# A nanobody against Actinomyces acyl carrier protein

A lysine stands out on one helix of the acyl carrier protein from Actinomyces, a positive charge among leucines, alanines and aspartates. The nanobody (VHH) followed here is modelled against that surface. Every structure and outcome reflects how a prediction model sees the interface, and none comes from an experiment.

Target sequence: MAEQSNDDVLAVITQIVSEESGVDAEDITRSTTFAQDLDVDSLGLLTIATQVEERFGVALDDSLIPTLPTVGALVDLVTAKRA

Starting nanobody: QWQLVESGGGLVQAGGSLRLSCTASGFTVSEHLIAWYRQTAGNEREWVAFIDPFGIIDYAKSVKGRFTISRDNAKNTVYLQMNSLKPEDTAVYYCATPDSDEYSSYPKSYWGQGTPVTVSS

Here is the predicted structure of the unmutated complex.
Amino acid sequence: MAEQSNDDVLAVITQIVSEESGVDAEDITRSTTFAQDLDVDSLGLLTIATQVEERFGVALDDSLIPTLPTVGALVDLVTAKRA
Amino acid sequence: QWQLVESGGGLVQAGGSLRLSCTASGFTVSEHLIAWYRQTAGNEREWVAFIDPFGIIDYAKSVKGRFTISRDNAKNTVYLQMNSLKPEDTAVYYCATPDSDEYSSYPKSYWGQGTPVTVSS
């Protein structure tokens, strides 16, 4: 069962985003936007990305991070690098 | 049933180019994370590039500037254009949908069978 790779990524990222944005994890989906839905700016998104890098042991490109529009885009970035 | 089929691999001289194709059936490539990986004998699989439904593209450092991923939705196909090939690029190349899309209830990623690429010096 590869739950650690798939469910862990979405669940862990959702929890990190919930803690940084103050939005309940159950209200966060792949389509949730950082700027509009969560009111997370570029600094907040870099903070989230740093925690994601530490949690998963992956390197995320700092120039790409500010362009990520949704929680799902961040999940996809991590999922691809860990597969 | 979902399938991914890679094609376009072969033997090429260093400095040459190849274009790999990853064609999907049973699902729409633009709705999923599609990624390329490669594996050499005795080593773990290495991520190469990805494209996702949000249009996010990224590359492994070792191929950035030489490889380009793209998607043709009309053909339901993702491409990997490989330029300036080096002997170190020799590997079996795989495309995959490694995403964990709980919305669609797909429990596992799907992988193609792989297409071998050999770059001779």

Numbering runs sequentially along each chain, without an antibody scheme. Every swap is made in the binder, on the best design so far. CDR1, CDR2 and CDR3 are the binder's variable loops, which its framework supports.

## CDR1 and the rim of the interface

Q: Binder Phe54 in CDR2 rests on target Thr70, Gly72 and Ala73, while Ser100 in CDR3 has no steady partner. What comes of changing phenylalanine 54 to tyrosine and serine 100 to alanine?

A: The pair is predicted to be harmless, and the starting design stays. Tyr54 keeps the ring's contacts and adds a hydrogen bond to the backbone of target Arg30, while Ala100 and binder Pro98 reach target Asn6. Binder Asp99 also comes near target Asp76, and that repulsion may offset the gains.

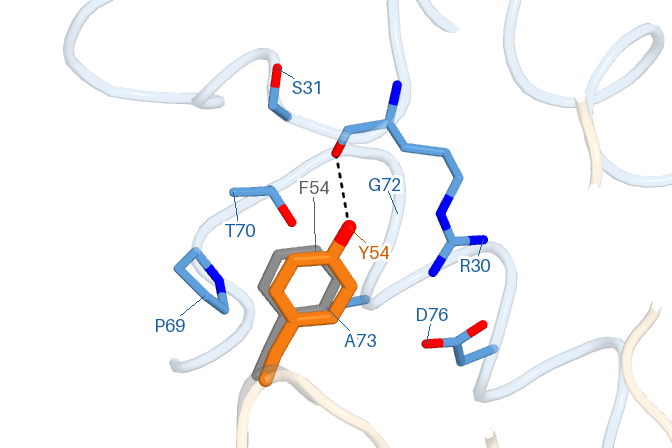
Phenylalanine 54 to tyrosine, with the old side chain gray, the new one orange, and target residues including Arg30, Thr70 and Ala73 blue. These views use one predicted model apiece and draw its polar contacts as dashes; only those that persist from model to model count as bonds in the text.

Q: Neither Val29 nor His32 in CDR1 holds a steady target contact. What about valine 29 to alanine with histidine 32 to lysine?

A: This step is expected to hurt and is dropped. The model no longer places the nanobody with confidence. One or both residues may support the loop's shape, but the contacts offer no explanation.

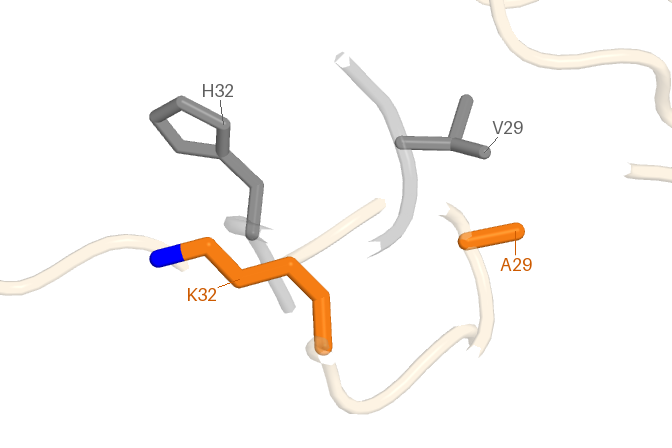
Valine 29 to alanine and histidine 32 to lysine, with no target residue near enough to draw.

Q: Binder Leu33 in CDR1 lies against target Asp76, Thr79 and Ala80, and binder Ser100 is free. How do leucine 33 to isoleucine and serine 100 to lysine fare?

A: Together they are predicted to be harmful, so neither is kept. Ile33 loses target Ala80, and Lys100 finds no partner. Isoleucine branches closer to the backbone and may fit the helix less well, though the lysine could share the blame.

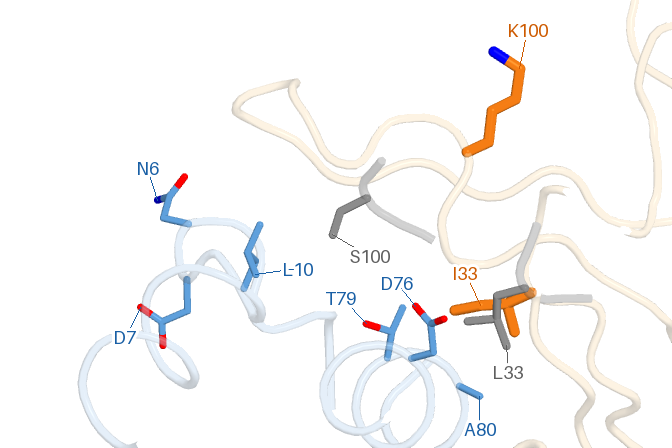
Leucine 33 to isoleucine and serine 100 to lysine, with target Asp76, Thr79 and Ala80.

Q: Tyr106 in CDR3 makes no lasting contact with the target. Does changing tyrosine 106 to serine matter?

A: The swap is predicted to be tolerated, without displacing the starting design. Ser106 is equally unengaged, which suggests that the ring contributes little here.

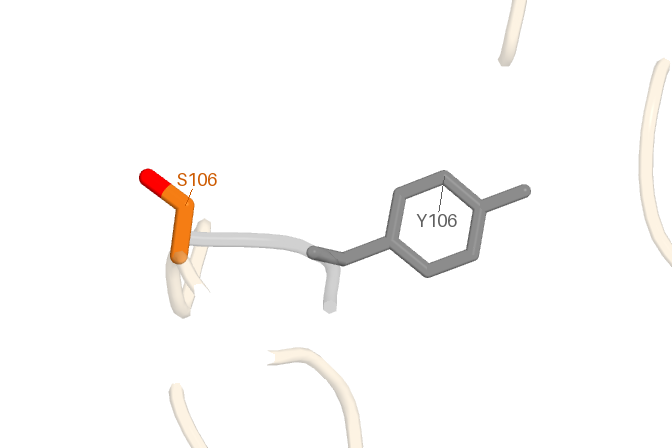
Tyrosine 106 to serine, with the old binder laid onto the new pose and no target residue within drawing range.

Q: What does serine 100 to alanine do alone, given that this binder serine has no steady partner?

A: No real change is expected, and the swap is set aside. Ala100 makes no steady contact either, so its earlier touch on target Asn6 may have depended on the accompanying tyrosine.

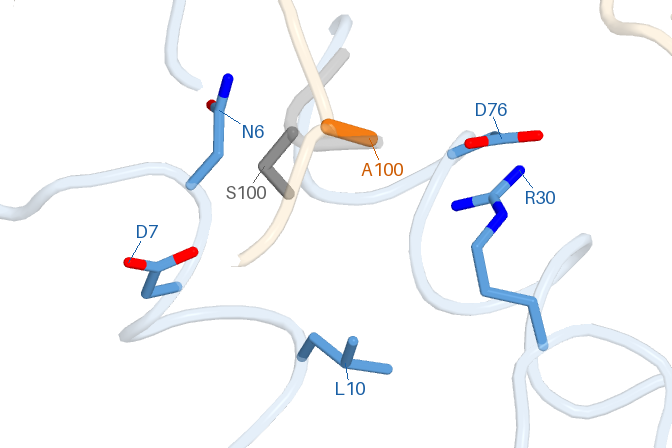
Serine 100 to alanine, near target Asn6, Arg30 and Asp76.

## CDR2 and the target helix

Q: Binder Phe50 sits on target Asp76, Leu77 and Ala80. Binder Asp58 forms a salt bridge with target Lys81, touches Leu64 and Leu77, and lies near the like charge of Asp61. What follows from phenylalanine 50 to tryptophan with aspartate 58 to tyrosine?

A: The step is predicted to be severely damaging and is discarded. No reliable arrangement of the complex emerges. Larger rings may crowd the helix, and tyrosine cannot supply the charge that paired with target Lys81.

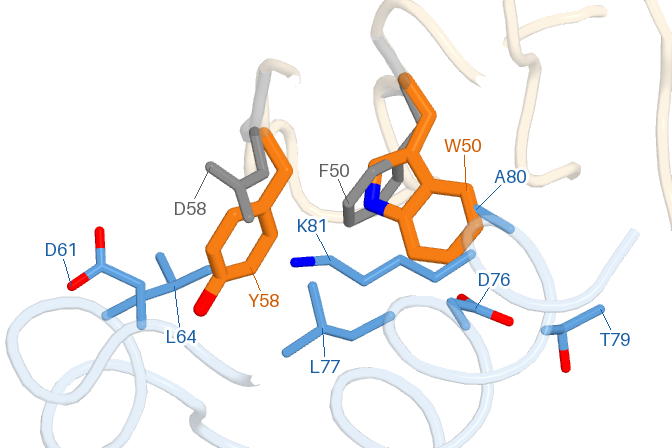
Phenylalanine 50 to tryptophan and aspartate 58 to tyrosine, laid onto the earlier pose beside target Leu77, Ala80 and Lys81.

Q: Binder Asp58 meets two target leucines as well as Lys81. How does aspartate 58 to valine do on its own?

A: It is expected to hurt badly, and Asp58 stays. Again the model cannot settle on a placement. Valine might seem to suit the leucines, so the result suggests that the salt bridge matters more than extra hydrophobic surface.

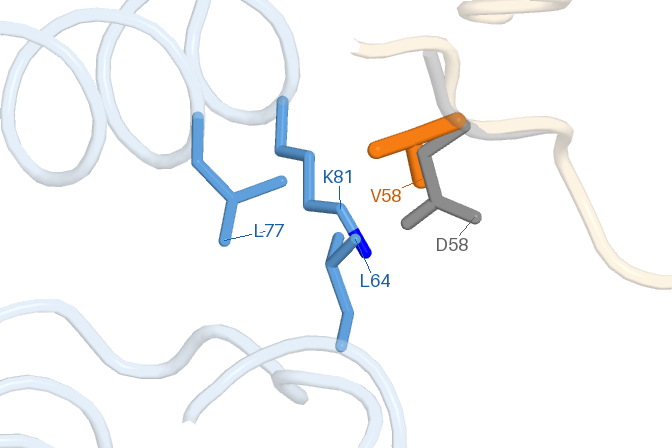
Aspartate 58 to valine, laid onto the earlier pose with target Leu64, Leu77 and Lys81.

Q: Binder Phe50 covers target Asp76, Leu77 and Ala80, whereas Pro107 in CDR3 has no regular contact. What about phenylalanine 50 to leucine with proline 107 to serine?

A: This pair is predicted to be advantageous and becomes the best design so far. Leu50 lies against target Leu77 and Lys81, and Ser107 touches target Asn6. Binder Phe54 gains target Pro69 and binder Pro98 gains Ala80, while binder Leu33 and Trp47 lose Thr79 and Ala80, respectively. Binder Asp52 no longer sits close to target Asp76. The smaller, more flexible leucine may let the surfaces settle together, although this step cannot separate the two swaps.

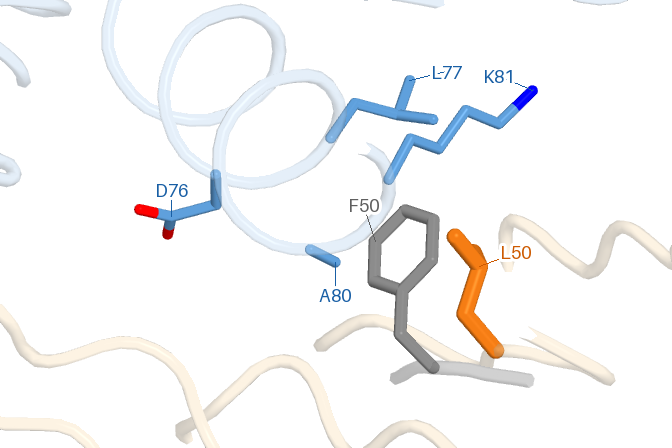
Phenylalanine 50 to leucine, with target Asp76, Leu77, Ala80 and Lys81.

## CDR3 and the neighboring target surface

Q: Binder Ser105 has no steady hold on the target. What is the effect of serine 105 to tyrosine?

A: The swap is predicted to be harmless, but it is not carried forward. The larger side chain still finds no partner, and binder Ser107 lets go of target Asn6 at no evident cost.

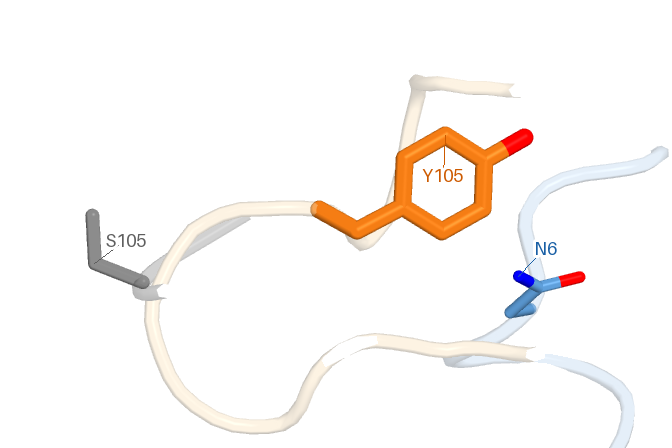
Serine 105 to tyrosine near target Asn6, with the old binder laid onto the new pose.

Q: Binder Tyr106 still lacks a steady contact. How does tyrosine 106 to serine fare in this background?

A: Once more it is predicted to be tolerated, and the best design so far stands. Ser106 engages nothing, and the contact between binder Ser107 and target Asn6 again appears dispensable.

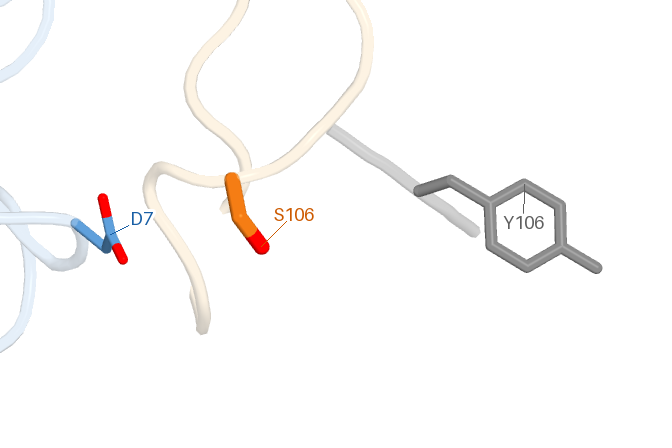
Tyrosine 106 to serine near target Asp7, with the old binder laid onto the new pose.

Q: Binder Pro98, near the start of CDR3, now touches target Ala80. What happens on changing proline 98 to tryptophan?

A: The swap is expected to help, and it is kept. Trp98 spreads across target Thr79, Ala80 and Ala83, whose small side chains plausibly leave room for a broad ring. Further along, binder Ser100 meets target Arg30, and binder Glu102 hydrogen bonds to target Thr29 and the backbone of Ser31, while binder Ser107 loosens from Asn6. The benefit may come from both added packing and a repositioned loop.

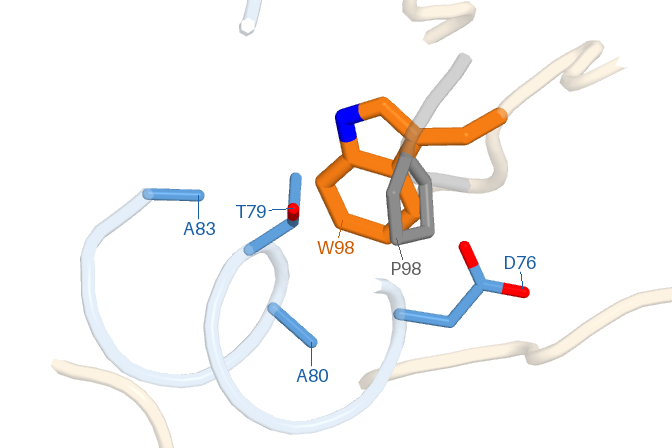
Proline 98 to tryptophan, with target Asp76, Thr79, Ala80 and Ala83.

Q: Binder Ser107 only grazes target Gln4, Ser5 and Asn6. What does serine 107 to glycine do?

A: It is predicted to be neutral and is not adopted. Gly107 has no steady contact, so those glancing touches probably count for little.

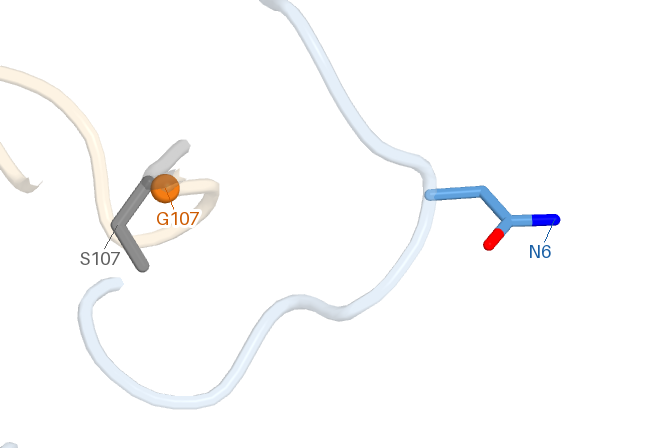
Serine 107 to glycine, with target Asn6.

Q: With binder Ser100 resting on target Arg30, how does serine 100 to histidine turn out?

A: Little difference is expected, and the serine stays. His100 keeps the packing and hydrogen bonds to target Arg30 and Asp76. Such bonds may merely replace ones made with water, leaving no net gain.

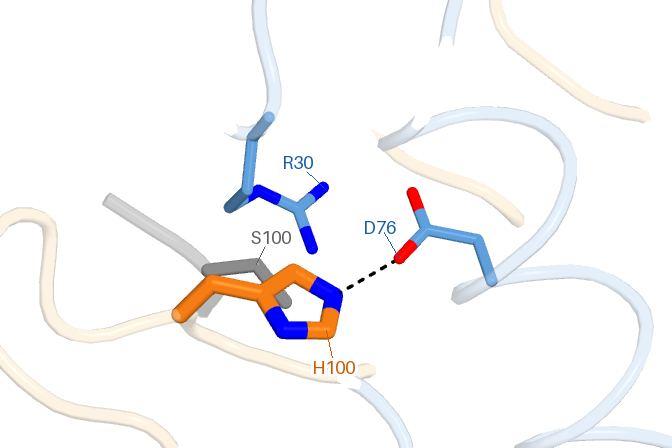
Serine 100 to histidine, with target Arg30 and Asp76.

## Across the CDR2 and CDR3 patches

Q: Binder Leu50 contacts target Leu77 and Lys81. Binder Tyr106 now touches target Ser5 and makes a backbone hydrogen bond to Asp7. What about leucine 50 to phenylalanine with tyrosine 106 to arginine?

A: The combination is predicted to be harmful and is dropped. Phe50 trades target Lys81 for Ala80, and Arg106 makes a backbone hydrogen bond to target Asp8 instead. Binder Asp52 returns near target Asp76, while binder Phe54 and Trp98 lose Pro69 and Ala80, respectively. The ring may fit the helix less well than leucine, but the arginine could also contribute.

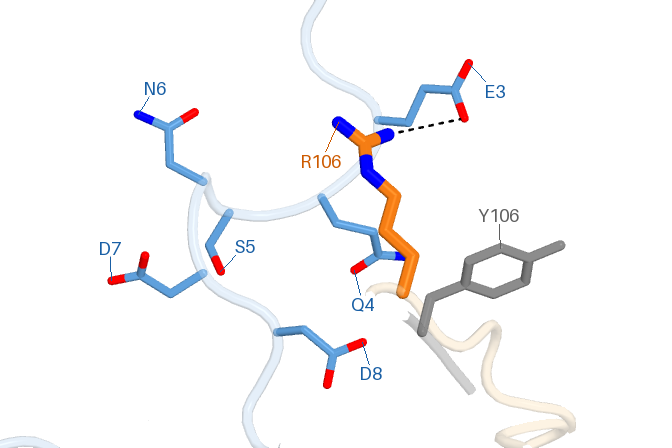
Tyrosine 106 to arginine, beside the target stretch from Glu3 to Asp8.

Q: Binder Asp58 pairs with target Lys81 and touches Leu64, and binder Glu102 hydrogen bonds to target Thr29 and Ser31. What comes of aspartate 58 to proline with glutamate 102 to glutamine?

A: This step is predicted to be highly damaging, and neither swap survives. The nanobody takes a different pose, with Pro58 just brushing target Thr70 and Gln102 unengaged. Loss of the salt bridge is a likely cause, as with valine, though the glutamate's share is unknown.

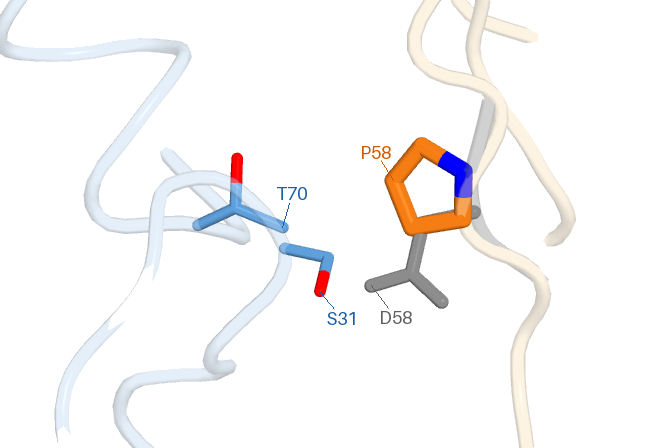
Aspartate 58 to proline near target Ser31 and Thr70, with the old binder laid onto the new pose.

Q: Binder Ser107 still skims target Gln4, Ser5 and Asn6. What follows from serine 107 to proline, which restores the starting residue?

A: The swap is predicted to be helpful and joins the best design so far. Pro107 has no steady contact itself, but binder Ser105 gains a hydrogen bond to target Asp8. Proline restricts the backbone and may hold CDR3 in a useful shape that serine and glycine do not. This also hints that Leu50 drove the earlier paired gain, although the background has since changed.

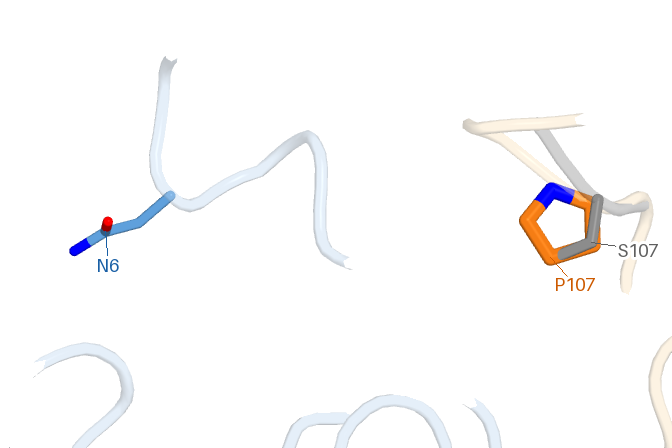
Serine 107 to proline, with target Asn6.

Q: Binder Ile56 in CDR2 nestles against target Leu64 and Leu68. Does isoleucine 56 to leucine make a difference?

A: It is predicted to be tolerated, and Ile56 remains. Leu56 keeps target Leu64 and exchanges Leu68 for Ala73 and Leu77, so this hydrophobic patch seems to accept either shape. Binder Asp52 approaches target Asp76, and binder Leu50, Phe54 and Trp98 lose Lys81, Pro69 and Ala80, respectively. Those shifts alone therefore seem insufficient to explain the earlier setback with Phe50.

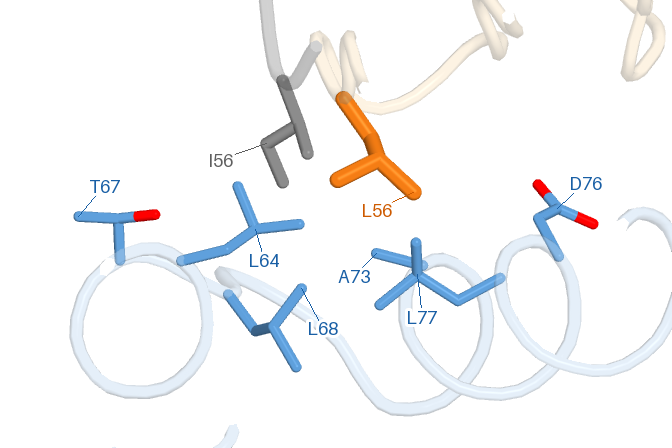
Isoleucine 56 to leucine, with target Leu64, Leu68, Ala73 and Leu77.

Q: Binder Leu50 lies on target Leu77 and Lys81, and binder Ser105 bonds to target Asp8. How do leucine 50 to phenylalanine and serine 105 to tyrosine fare together?

A: They are expected to hurt greatly and are rejected. Phe50 touches the same residues as the leucine, while Tyr105 gives up the hydrogen bond and lies on target Leu10 and Ala11. That tyrosine was harmless when Ser105 had no partner, so the cost may reflect the lost bond, the ring at position 50, or both.

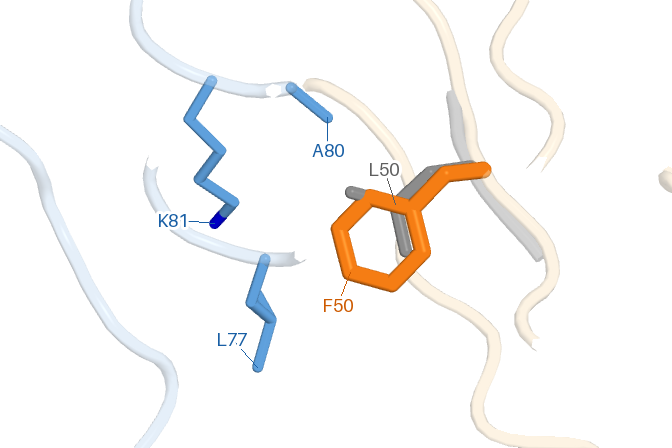
Leucine 50 to phenylalanine, with target Leu77, Ala80 and Lys81.

## The whole interface

The best design overall differs from the start by phenylalanine 50 to leucine and proline 98 to tryptophan. It is predicted to be far better than the starting nanobody, with a confidently modelled interface.

Final sequence: QWQLVESGGGLVQAGGSLRLSCTASGFTVSEHLIAWYRQTAGNEREWVALIDPFGIIDYAKSVKGRFTISRDNAKNTVYLQMNSLKPEDTAVYYCATWDSDEYSSYPKSYWGQGTPVTVSS

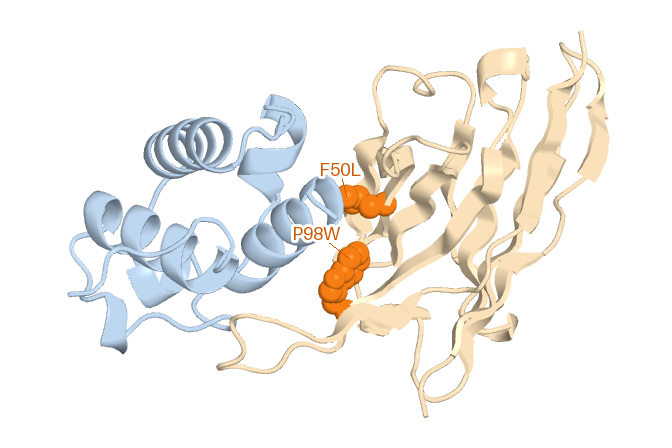
The final complex, with the target pale blue, the binder pale orange and the side chains that differ from the start as orange spheres.

The predictions favor a binder that meets target Lys81 with a negative charge at position 58 and surrounds the helix with hydrophobic side chains. These include leucine at 50 against target Leu77, tryptophan at 98 over Thr79, Ala80 and Ala83, isoleucine or leucine at 56, and an aromatic ring at 54. Binder Leu33, Tyr37 and Trp47 complete this face, and binder Lys64 pairs with target Asp61.

In CDR3, the predictions favor proline at 107, with polar Glu102 and Ser105 reaching the target's loops, while position 100 tolerates some variety. They argue most clearly against removing the charge at 58. Aromatic rings at 50 and changes to CDR1 also look unfavorable, though that evidence comes only from paired swaps.